The target is a 3-hydroxyacyl-[acyl-carrier-protein] dehydratase from Bacillota, or possibly one domain of it: MLDINAIKELLPHRFPFLLVDRVIEIESGKRAVAIKNITTNDYYSQQEYFNGEYVMPGALQVEAMAQVSAFVVMDLIEDKTQIPLFASIEKARFRKPALPGDQLRIEVILKRFKAKMGKFKATTYIGDEIASEAEITCMLVKMKQ

The starting design is a 63-residue minibinder: SNYKNPGKQFIAVLSAAEESGIISEEQRLRVLDILKKHGYSAEDKDFIDKLFDVMEEIDEVFQ

Structure prediction before any mutation:
């Protein structure tokens, strides 16, 4: 289990783009589960609250999936200064709005990995219901410093 | 969204990574050159599989 301090040592993302609050399960090279709590203080409220409901944008849910994917593969790479870049997002589906007060449980499962590029199946849950799902492909790149 | 076009999405991601300073212009151009050498197109339906096929070359760009 990784708290926010441990997450910040492994991911370079910071406010407002760090979207993972806690990592609760890691099966190295296979699967990770993380938590994102949705609040009224998220900067997204200025962009997506506008039909009587605030929602976390689907695009940012997919970004959170990519951030979680780094924890699936972190033991497969020696250089922890690398960050995930999307190569693609496929089969994205948004089934249930994610509202302030909800907790997303983000599950990411590795499907294919080669040369620091991974294909993942990602699913977010609110309680027992799927909120969103996608297949994502990310590659890890070294920061230039 | 670019979800239908993985190749176009990948190209856009490279441009954004350069603009934010994560990768250099030289690195971006070298990756594009690898794709061109292999005849891969952003329009290919199997673009992600093709990207996996050349990832060892691409990874060397980022060493």
């Amino acid at each position: 289990m990784l708290d926010i301090n441990a997450i910040k040592e492994l991911l370079p993302h910071r406010f407002p783009f760090l979207l993972v609050d806690r990592v609760i399960e890691i099966e190295s090279g296979k699967r990770a589960v993380a938590i994102k709590n949705i609040t009224t203080n998220d900067y997204y409220s200025q962009q997506e609250y506008f039909n009587g409901e605030y929602v976390m944008p689907g695009a940012l849910q997919v970004e959170a999936m990519a951030q979680v994917s780094a924890f699936v593969v972190m033991d497969l790479i020696e250089d922890k200064t690398q960050i995930p870049l999307f190569a693609s997002i496929e089969k994205a589906r948004f089934r249930k709005p994610a509202l302030p007060g909800d907790q997303l449980r983000i599950e990411v499962i590795l499907k294919r990995f080669k040369a620091k590029m991974g294909k993942f199946k990602a699913t977010t849950y609110i309680g027992d219901e799927i909120a969103s799902e996608a297949e994502i492909t990310c590659m890890l790149v070294k920061m230039k410093q | 969204s670019n979800y239908k076009n993985p190749g176009k999405q990948f190209i856009a991601v490279l441009s954004a990574a350069e603009e934010s300073g994560i990768i250099s212009e030289e690195q971006r151009l070298r990756v594009l050159d690898i794709l061109k050498k292999h005849g891969y197109s952003a329009e290919d339906k199997d673009f992600i599989d093709k990207l996996f096929d050349v990832m060892e070359e691409i990874d060397e760009v980022f060493q």

The site lies mostly on the target's strands, taking in Ile83, Leu85 to Glu90, Arg112 to Lys119 (with a loop at Ala115 and Lys116), and Thr137, Met139 and Val141. The binder meets it mainly with helices 1 and 3. Below, residues numbered up to 63 are the binder's, and all higher numbers are the target's.

Nothing here was tested at the bench: the structures and all effects on binding are a model's predictions. Each variant is built on the baseline, the best design so far, and compared with it.

## Variant 1

How does p.Tyr3Gln + p.Pro6Glu + p.Met55Gln + p.Asp59Gly fare against the starting design?

It is predicted to destabilize the complex greatly, and the model cannot place the binder reliably. In the baseline, loop residue Tyr3 rests on the target's Ile89 and Ala92, and Pro6 grazes the site. On helix 3, Met55 lies against Ala115, Met117 and Met139, and Asp59 forms a salt bridge with Lys116. Losing both nonpolar surface and a charge pair may explain the result, but no single substitution can be blamed.

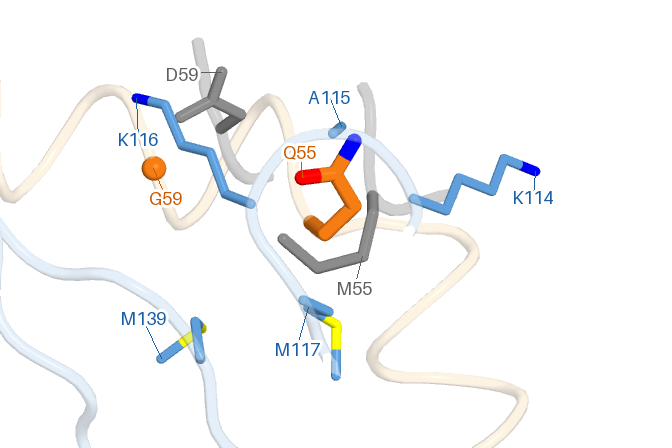
Binder substitutions p.Met55Gln + p.Asp59Gly near the target's Ala115, Lys116, Met117 and Met139, with old side chains gray, new ones orange and target residues blue. Dashes in these pictures mark polar contacts in a single prediction; only those that persist from model to model count as bonds in the text.

## Variant 2

What does p.Met55Tyr do on helix 3?

The calculation disfavors it. Tyrosine keeps methionine's partners and adds Lys116, while Asp53 gains a salt bridge to Arg112. However, the binder's Phe52 loses Thr137, suggesting that the bulky ring shifts the way the helix sits.

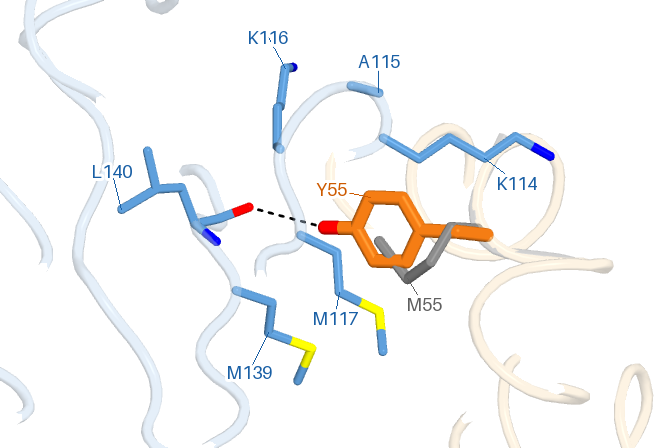
p.Met55Tyr near the target's Ala115, Lys116, Met117 and Met139.

## Variant 3

What follows from p.Phe62Gln, at the end of helix 3?

This variant comes out behind in the prediction. Phe62 covers the target's Met139 and Val141, whereas glutamine only brushes Lys142. A polar amide is probably a poor cover for this hydrophobic patch.

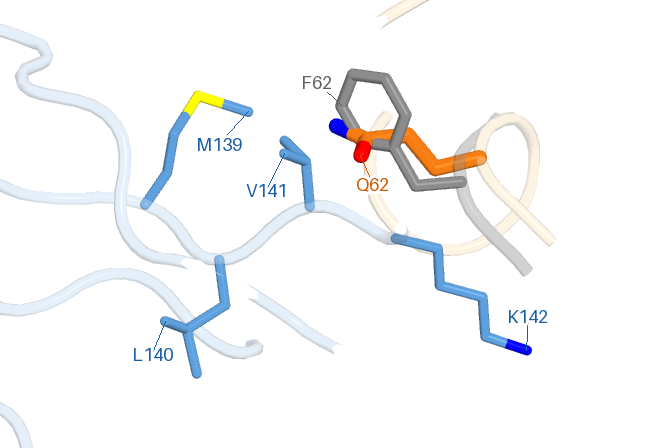
p.Phe62Gln near the target's Met139, Val141 and Lys142.

## Variant 4

How does p.Gln9Gly, in helix 1, compare?

It is predicted to stabilize the complex and becomes the baseline. Gln9 leans on the target's Ser88 and hydrogen-bonds to the backbone of Ile89, while glycine makes no lasting contact. The contacts do not explain the gain, especially as glycine usually weakens a helix.

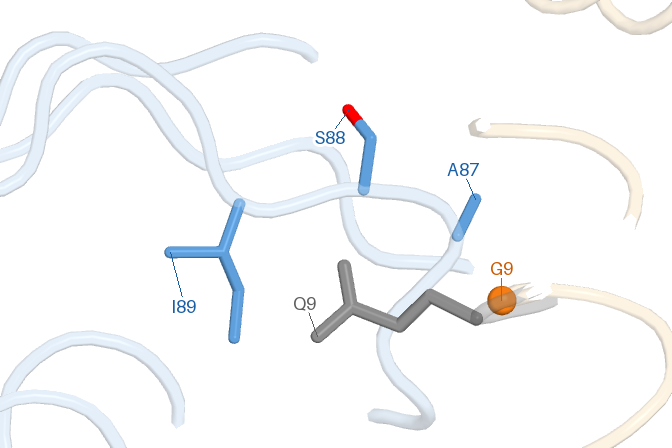
p.Gln9Gly near the target's Ala87, Ser88 and Ile89.

## Variant 5

Where does p.Met55Gln + p.Phe62Leu leave the design?

It is inferior by the score. Gln55 retains methionine's neighbors and adds a hydrogen bond to the backbone of Ala115. Leu62 still reaches Val141 but loses Met139. Either a polar group beside the target's methionines or reduced coverage at position 62 could be responsible.

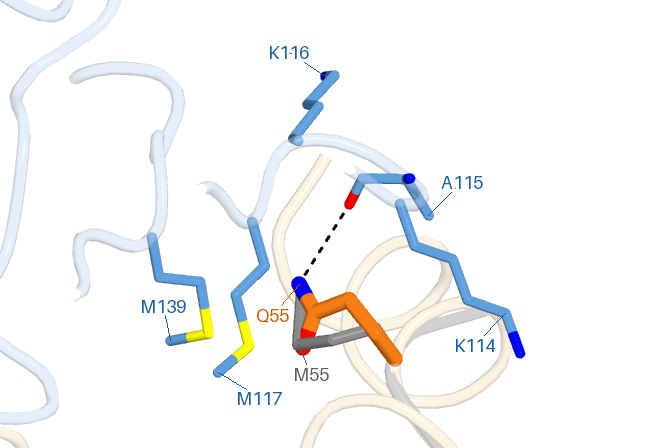
p.Met55Gln near the target's Ala115, Met117 and Met139.

## Variant 6

What is the effect of p.Asp49Glu + p.Asp53Ser + p.Glu56Arg + p.Phe62Arg, all on helix 3?

The calculation strongly disfavors it and finds no trustworthy binding mode. In the baseline, Asp49 pairs with Arg112, Asp53 skims Arg112 and Lys114, and Glu56 rests on Lys114. The variant makes the helix more positive opposite these basic residues and replaces the ring over Met139 and Val141 with a charge. Repulsion and lost hydrophobic contact are both plausible causes.

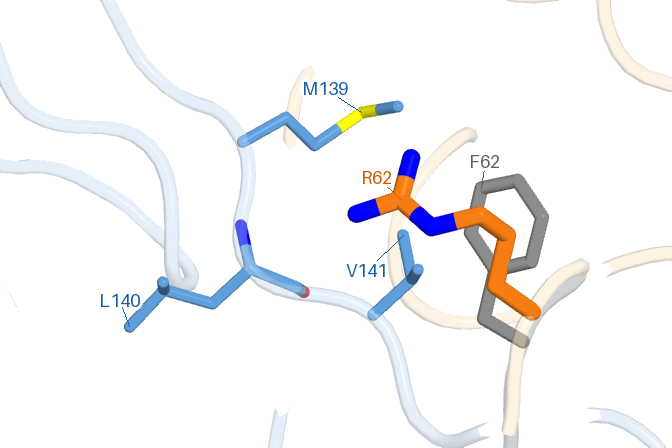
p.Phe62Arg, laid onto the earlier design's pose, near the target's Met139, Leu140 and Val141.

## Variant 7

How does helix 3 respond to p.Ile48Leu + p.Met55Asn?

The variant falls far behind in the prediction, with its docking left uncertain. Ile48 had fitted against the target's Ala87 and Ser88, and leucine branches differently. Asparagine, which forms helices poorly, puts a short polar group where Met55 met Met117 and Met139. Either change might disturb the fit.

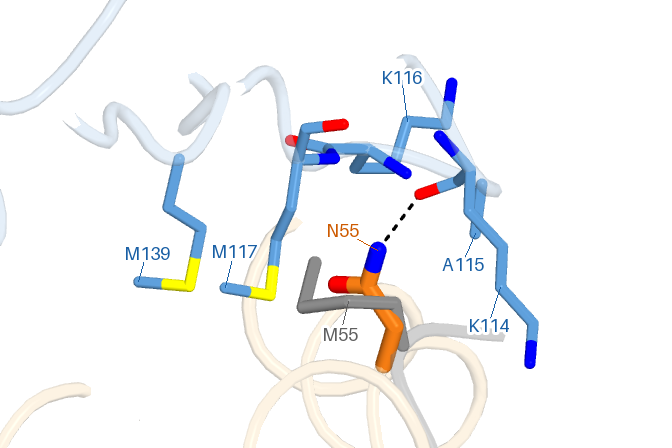
p.Met55Asn near the target's Ala115, Met117 and Met139.

## Variant 8

What happens when two acids on helix 3 trade lengths in p.Glu56Asp + p.Asp59Glu?

The pair is predicted to destabilize the complex. Glu56 lies against the target's Lys114, which the shorter aspartate hardly reaches. Glu59 touches Ala115 and Lys116 but lacks Asp59's salt bridge. Net charge is unchanged, so the placement of each carboxylate appears to matter.

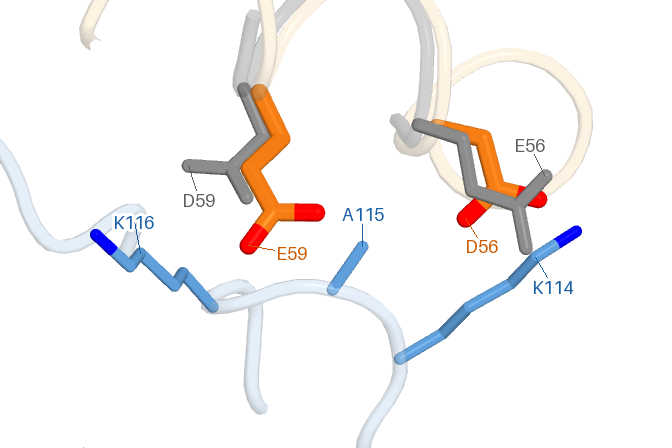
p.Glu56Asp + p.Asp59Glu near the target's Lys114, Ala115 and Lys116.

## Variant 9

What does the model make of p.Asp49Thr?

It is far inferior by the score. Neutral threonine gives up the salt bridge to the target's Arg112 and finds no other partner, and Phe52 loses Phe113. Because the substitution stands alone, it suggests that this charge pair helps anchor helix 3.

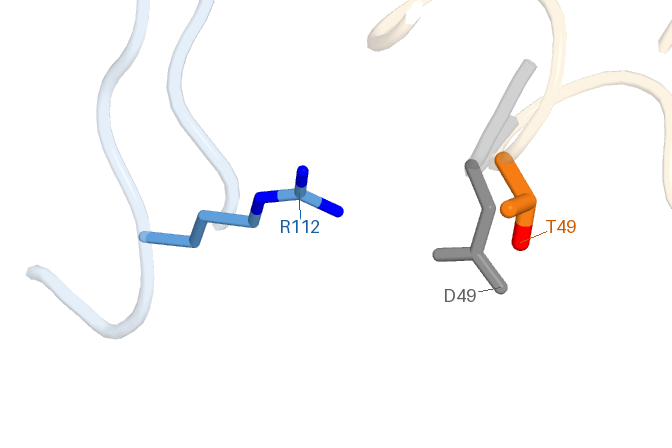
p.Asp49Thr near the target's Arg112.

## Variant 10

How does p.Leu14Tyr + p.Phe52Asp turn out?

A large destabilization is predicted, and no dependable arrangement of the chains emerges. Leu14, on helix 1, only grazes Met139. Phe52, on helix 3, nestles among Arg112, Phe113, Lys114, Met117, Gly118, Lys119 and Thr137. Although aspartate complements the nearby charges, it cannot replace a ring lying along the nonpolar stems of arginine and lysine. That is the likelier cause, though Tyr14 may contribute.

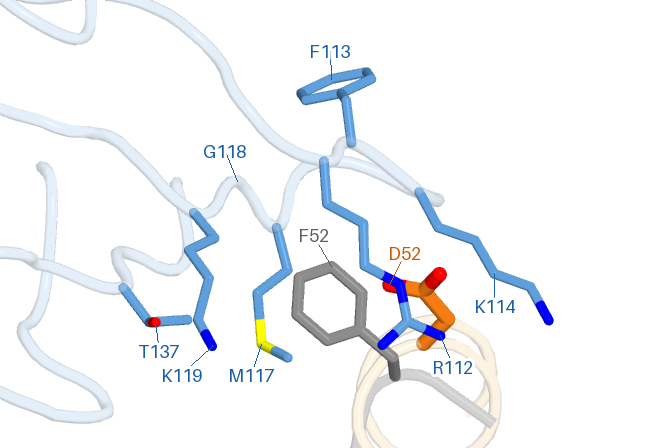
p.Phe52Asp, laid onto the earlier design's pose, near the target's Arg112, Lys114, Met117, Lys119 and Thr137.

## Variant 11

What comes of p.Phe10Gly + p.Ile58Leu?

The calculation disfavors it heavily and cannot settle where the binder sits. Phe10 reaches from helix 1 to the target's Ala87 and Met139, whereas Ile58 on helix 3 makes only glancing contact with Met139. Glycine probably leaves a cavity and loosens the helix, but its effect is not separated from that of Leu58.

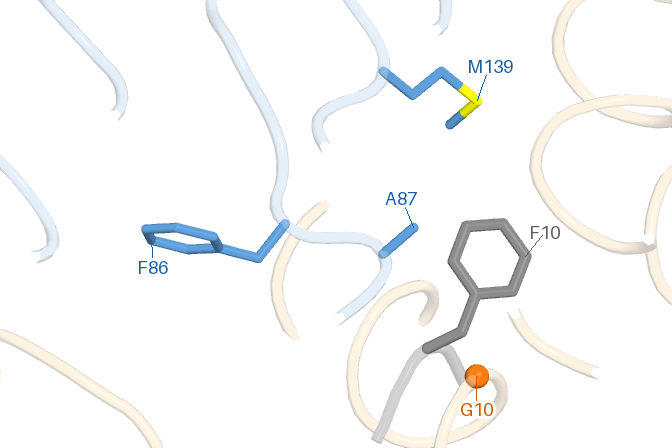
p.Phe10Gly, laid onto the earlier design's pose, near the target's Phe86, Ala87 and Met139.

## Variant 12

How does p.Met55Gln + p.Asp59Phe + p.Phe62Leu + p.Gln63Asn compare?

It comes out far behind, without a credible predicted placement. The changes at 55 and 62 repeat variant 5, which did less harm. The additions remove Asp59's salt bridge to the target's Lys116 and shorten the terminal Gln63, which only brushes that lysine. The lost charge pair is a reasonable suspect for the further drop.

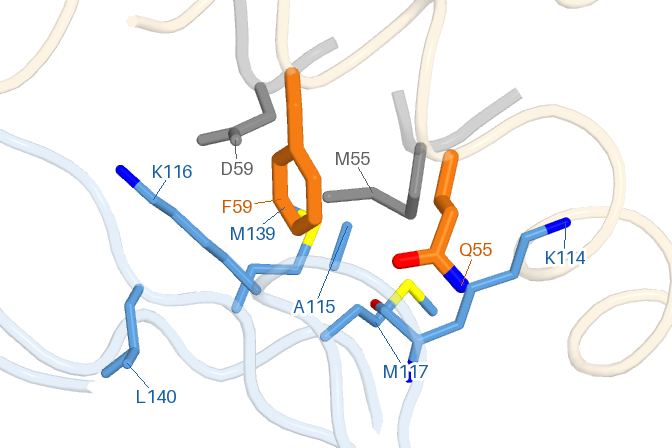
p.Met55Gln + p.Asp59Phe near the target's Ala115, Lys116, Met117 and Met139.

## Variant 13

What does p.Met55Ala do?

The calculation favors it, and it joins Gly9 in the baseline. Alanine gives up Ala115 and Met139, keeps Met117 and picks up Lys114. The binder's Glu56 and Asp59 now both reach Ala115, although Ile48 loses Ala87. A small, helix-forming residue may let helix 3 settle against the target's loop, which would also fit the setback with tyrosine.

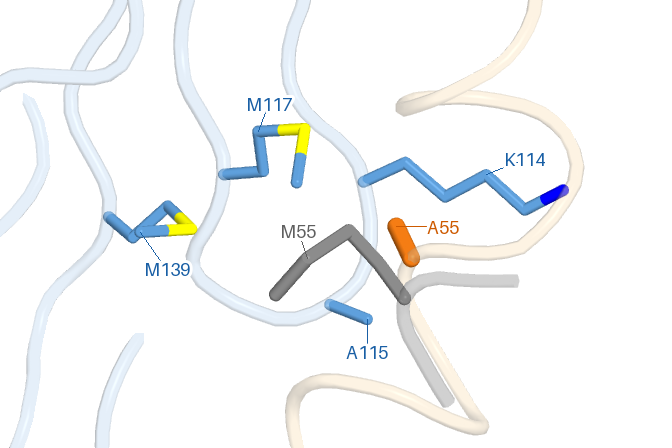
p.Met55Ala near the target's Lys114, Ala115, Met117 and Met139.

## Variant 14

What is the outcome of p.Gly9Met + p.Gln63Asn?

It is superior by the score, and both substitutions are carried forward. Met9 lies against the target's Ser88 and Ile89, where glycine offered nothing. In this baseline Gln63 hydrogen-bonds to Gln82 and Lys116; asparagine keeps Gln82 and trades Lys116 for the backbones of Leu140 and Lys142. Phe62 also gains a backbone hydrogen bond with Lys142. The gain could come from either end of the binder.

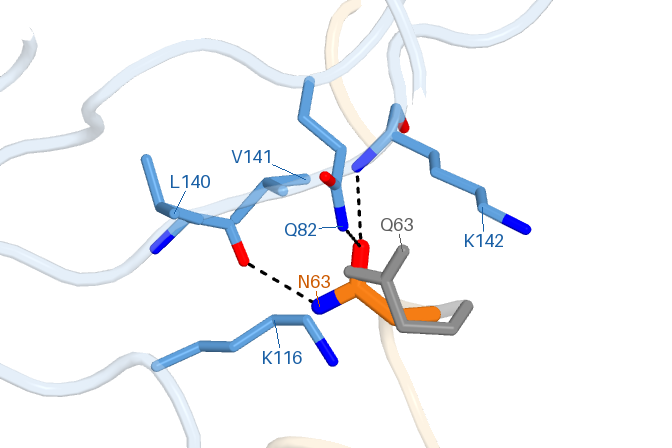
p.Gln63Asn near the target's Gln82, Lys116, Leu140 and Lys142.

## Variant 15

How does p.Lys4Trp + p.Met9Trp perform?

The prediction is essentially level, so the baseline stays. Trp4 reaches the target's Ile89, Ala92 and Phe94 from a loop where lysine had no regular partner, and Trp9 adds Phe86 to methionine's contacts. Ala17, farther along helix 1, loses Leu85. The added aromatic surface brings no net benefit, perhaps because the helix shifts to accommodate it.

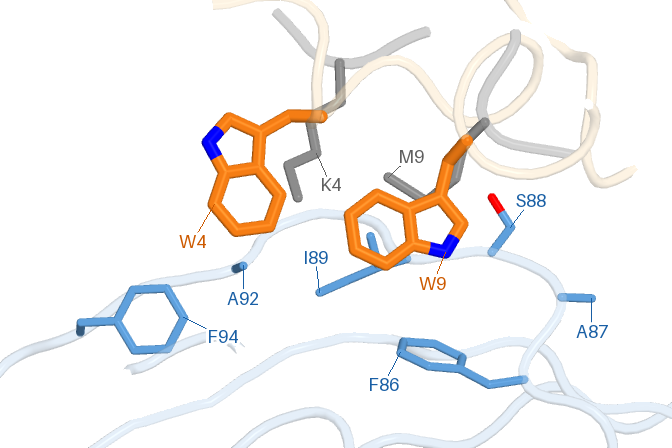
p.Lys4Trp + p.Met9Trp near the target's Phe86, Ser88, Ile89, Ala92 and Phe94.

## Variant 16

What does p.Asp49Glu do on its own?

It is predicted to destabilize the complex. Glutamate preserves the salt bridge to the target's Arg112, but Phe52 loses Phe113 and Asp59 loses its bridge to Lys116. In this background, the longer acid may nudge helix 3 out of position.

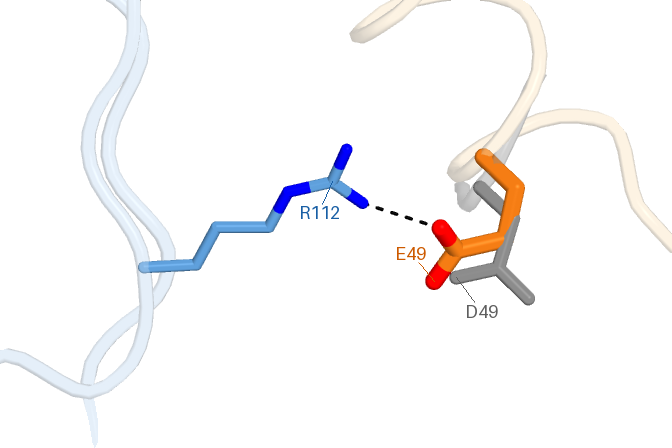
p.Asp49Glu near the target's Arg112.

## Variant 17

What follows from p.Lys4Asn + p.Tyr40Ile, both in binder loops?

The pair comes out ahead in the prediction and enters the baseline. Neither position holds on to the target before or after. Nearby Tyr3 regains its starting contacts with Ile89 and Ala92 and adds Phe94, while Val13 loses Leu85 and Phe52 loses Phe113. The benefit is presumably indirect, perhaps through loop shape, and cannot be assigned to either substitution.

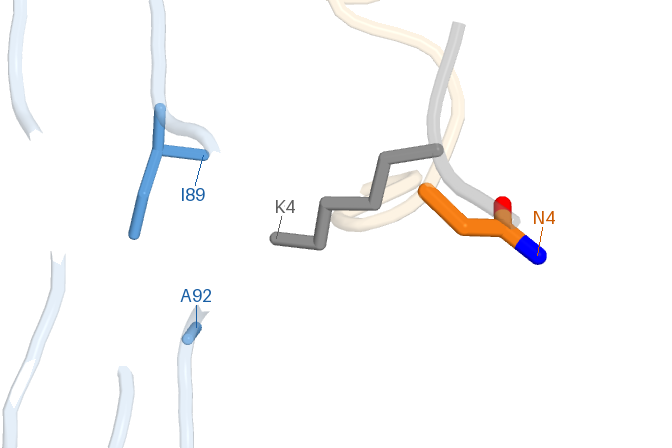
p.Lys4Asn near the target's Ile89 and Ala92.

## Variant 18

How does p.Phe62Val fare?

The calculation disfavors it. Valine scarcely reaches the target's Val141 and loses both Met139 and the backbone hydrogen bond with Lys142. Taken with the glutamine result, this suggests that position 62 needs size as well as hydrophobicity.

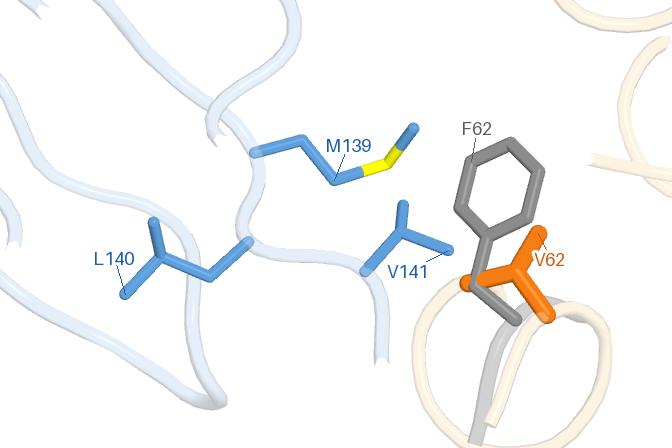
p.Phe62Val near the target's Met139, Leu140 and Val141.

## Variant 19

What is the effect of p.Asn5Lys + p.Lys8Asp + p.Asp49Glu + p.Asn63Leu?

The set is predicted to stabilize the complex and becomes the baseline. Positions 5 and 8, around the start of helix 1, stay clear of the target. Glu49 keeps the Arg112 salt bridge, and Leu63 abandons asparagine's hydrogen bonds. Met9 gains Ala87, Val13 regains Leu85 and Ile22 meets Ile83, while Tyr3 lets go. These shifts do not clearly explain the gain, and since Glu49 was disfavored alone, its value here is uncertain.

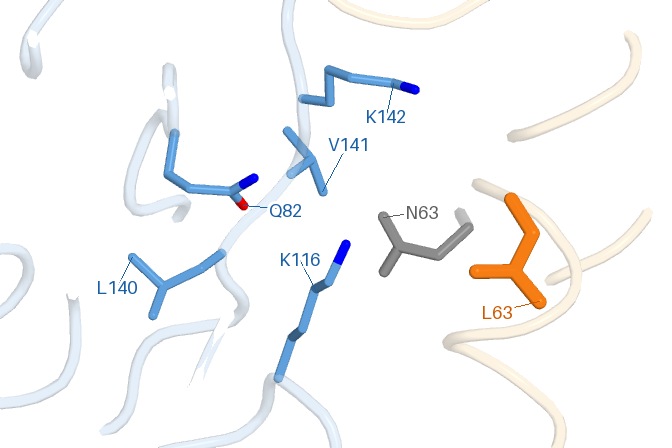
p.Asn63Leu near the target's Gln82, Lys116, Leu140 and Lys142.

## What this target wants

Variant 19 is the best design overall, far superior to the start by the score and with a confidently modelled interface: SNYNKPGDMFIAVLSAAEESGIISEEQRLRVLDILKKHGISAEDKDFIEKLFDVAEEIDEVFL

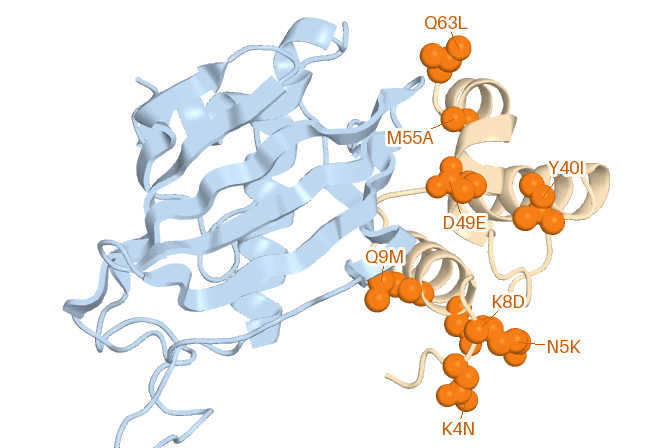
The whole final complex, with the target pale blue, the binder pale orange and side chains that differ from the start as orange spheres.

The predictions favor a hydrophobic center flanked by acids. On helix 3, they favor a large aromatic residue at 62 over the target's Met139 and Val141, and a small alanine at 55. Phe52, set between Arg112, Lys114, Met117 and Lys119, appears central, although it was never changed alone. Ile48 and Leu51 add nonpolar contact beside it.

The target's basic residues call for an acid at 49 facing Arg112, Glu56 beside Lys114 and Asp59 paired with Lys116. The evidence is clearest at 49, where the choice between aspartate and glutamate may depend on the rest of the sequence.

On helix 1, the favored design lays Met9, Phe10, Val13 and Ala17 along the target strand from Leu85 to Ile89, with loop residue Ile22 on Ile83. Position 9 accepts a range of sizes, and the contacts of Tyr3 and Asn63 seem dispensable.

The predictions argue against removing the three phenylalanine rings, placing bulky or polar residues at 55, and neutralizing or reversing the acids. They also show that extra contacts or hydrogen bonds do not by themselves improve computed binding.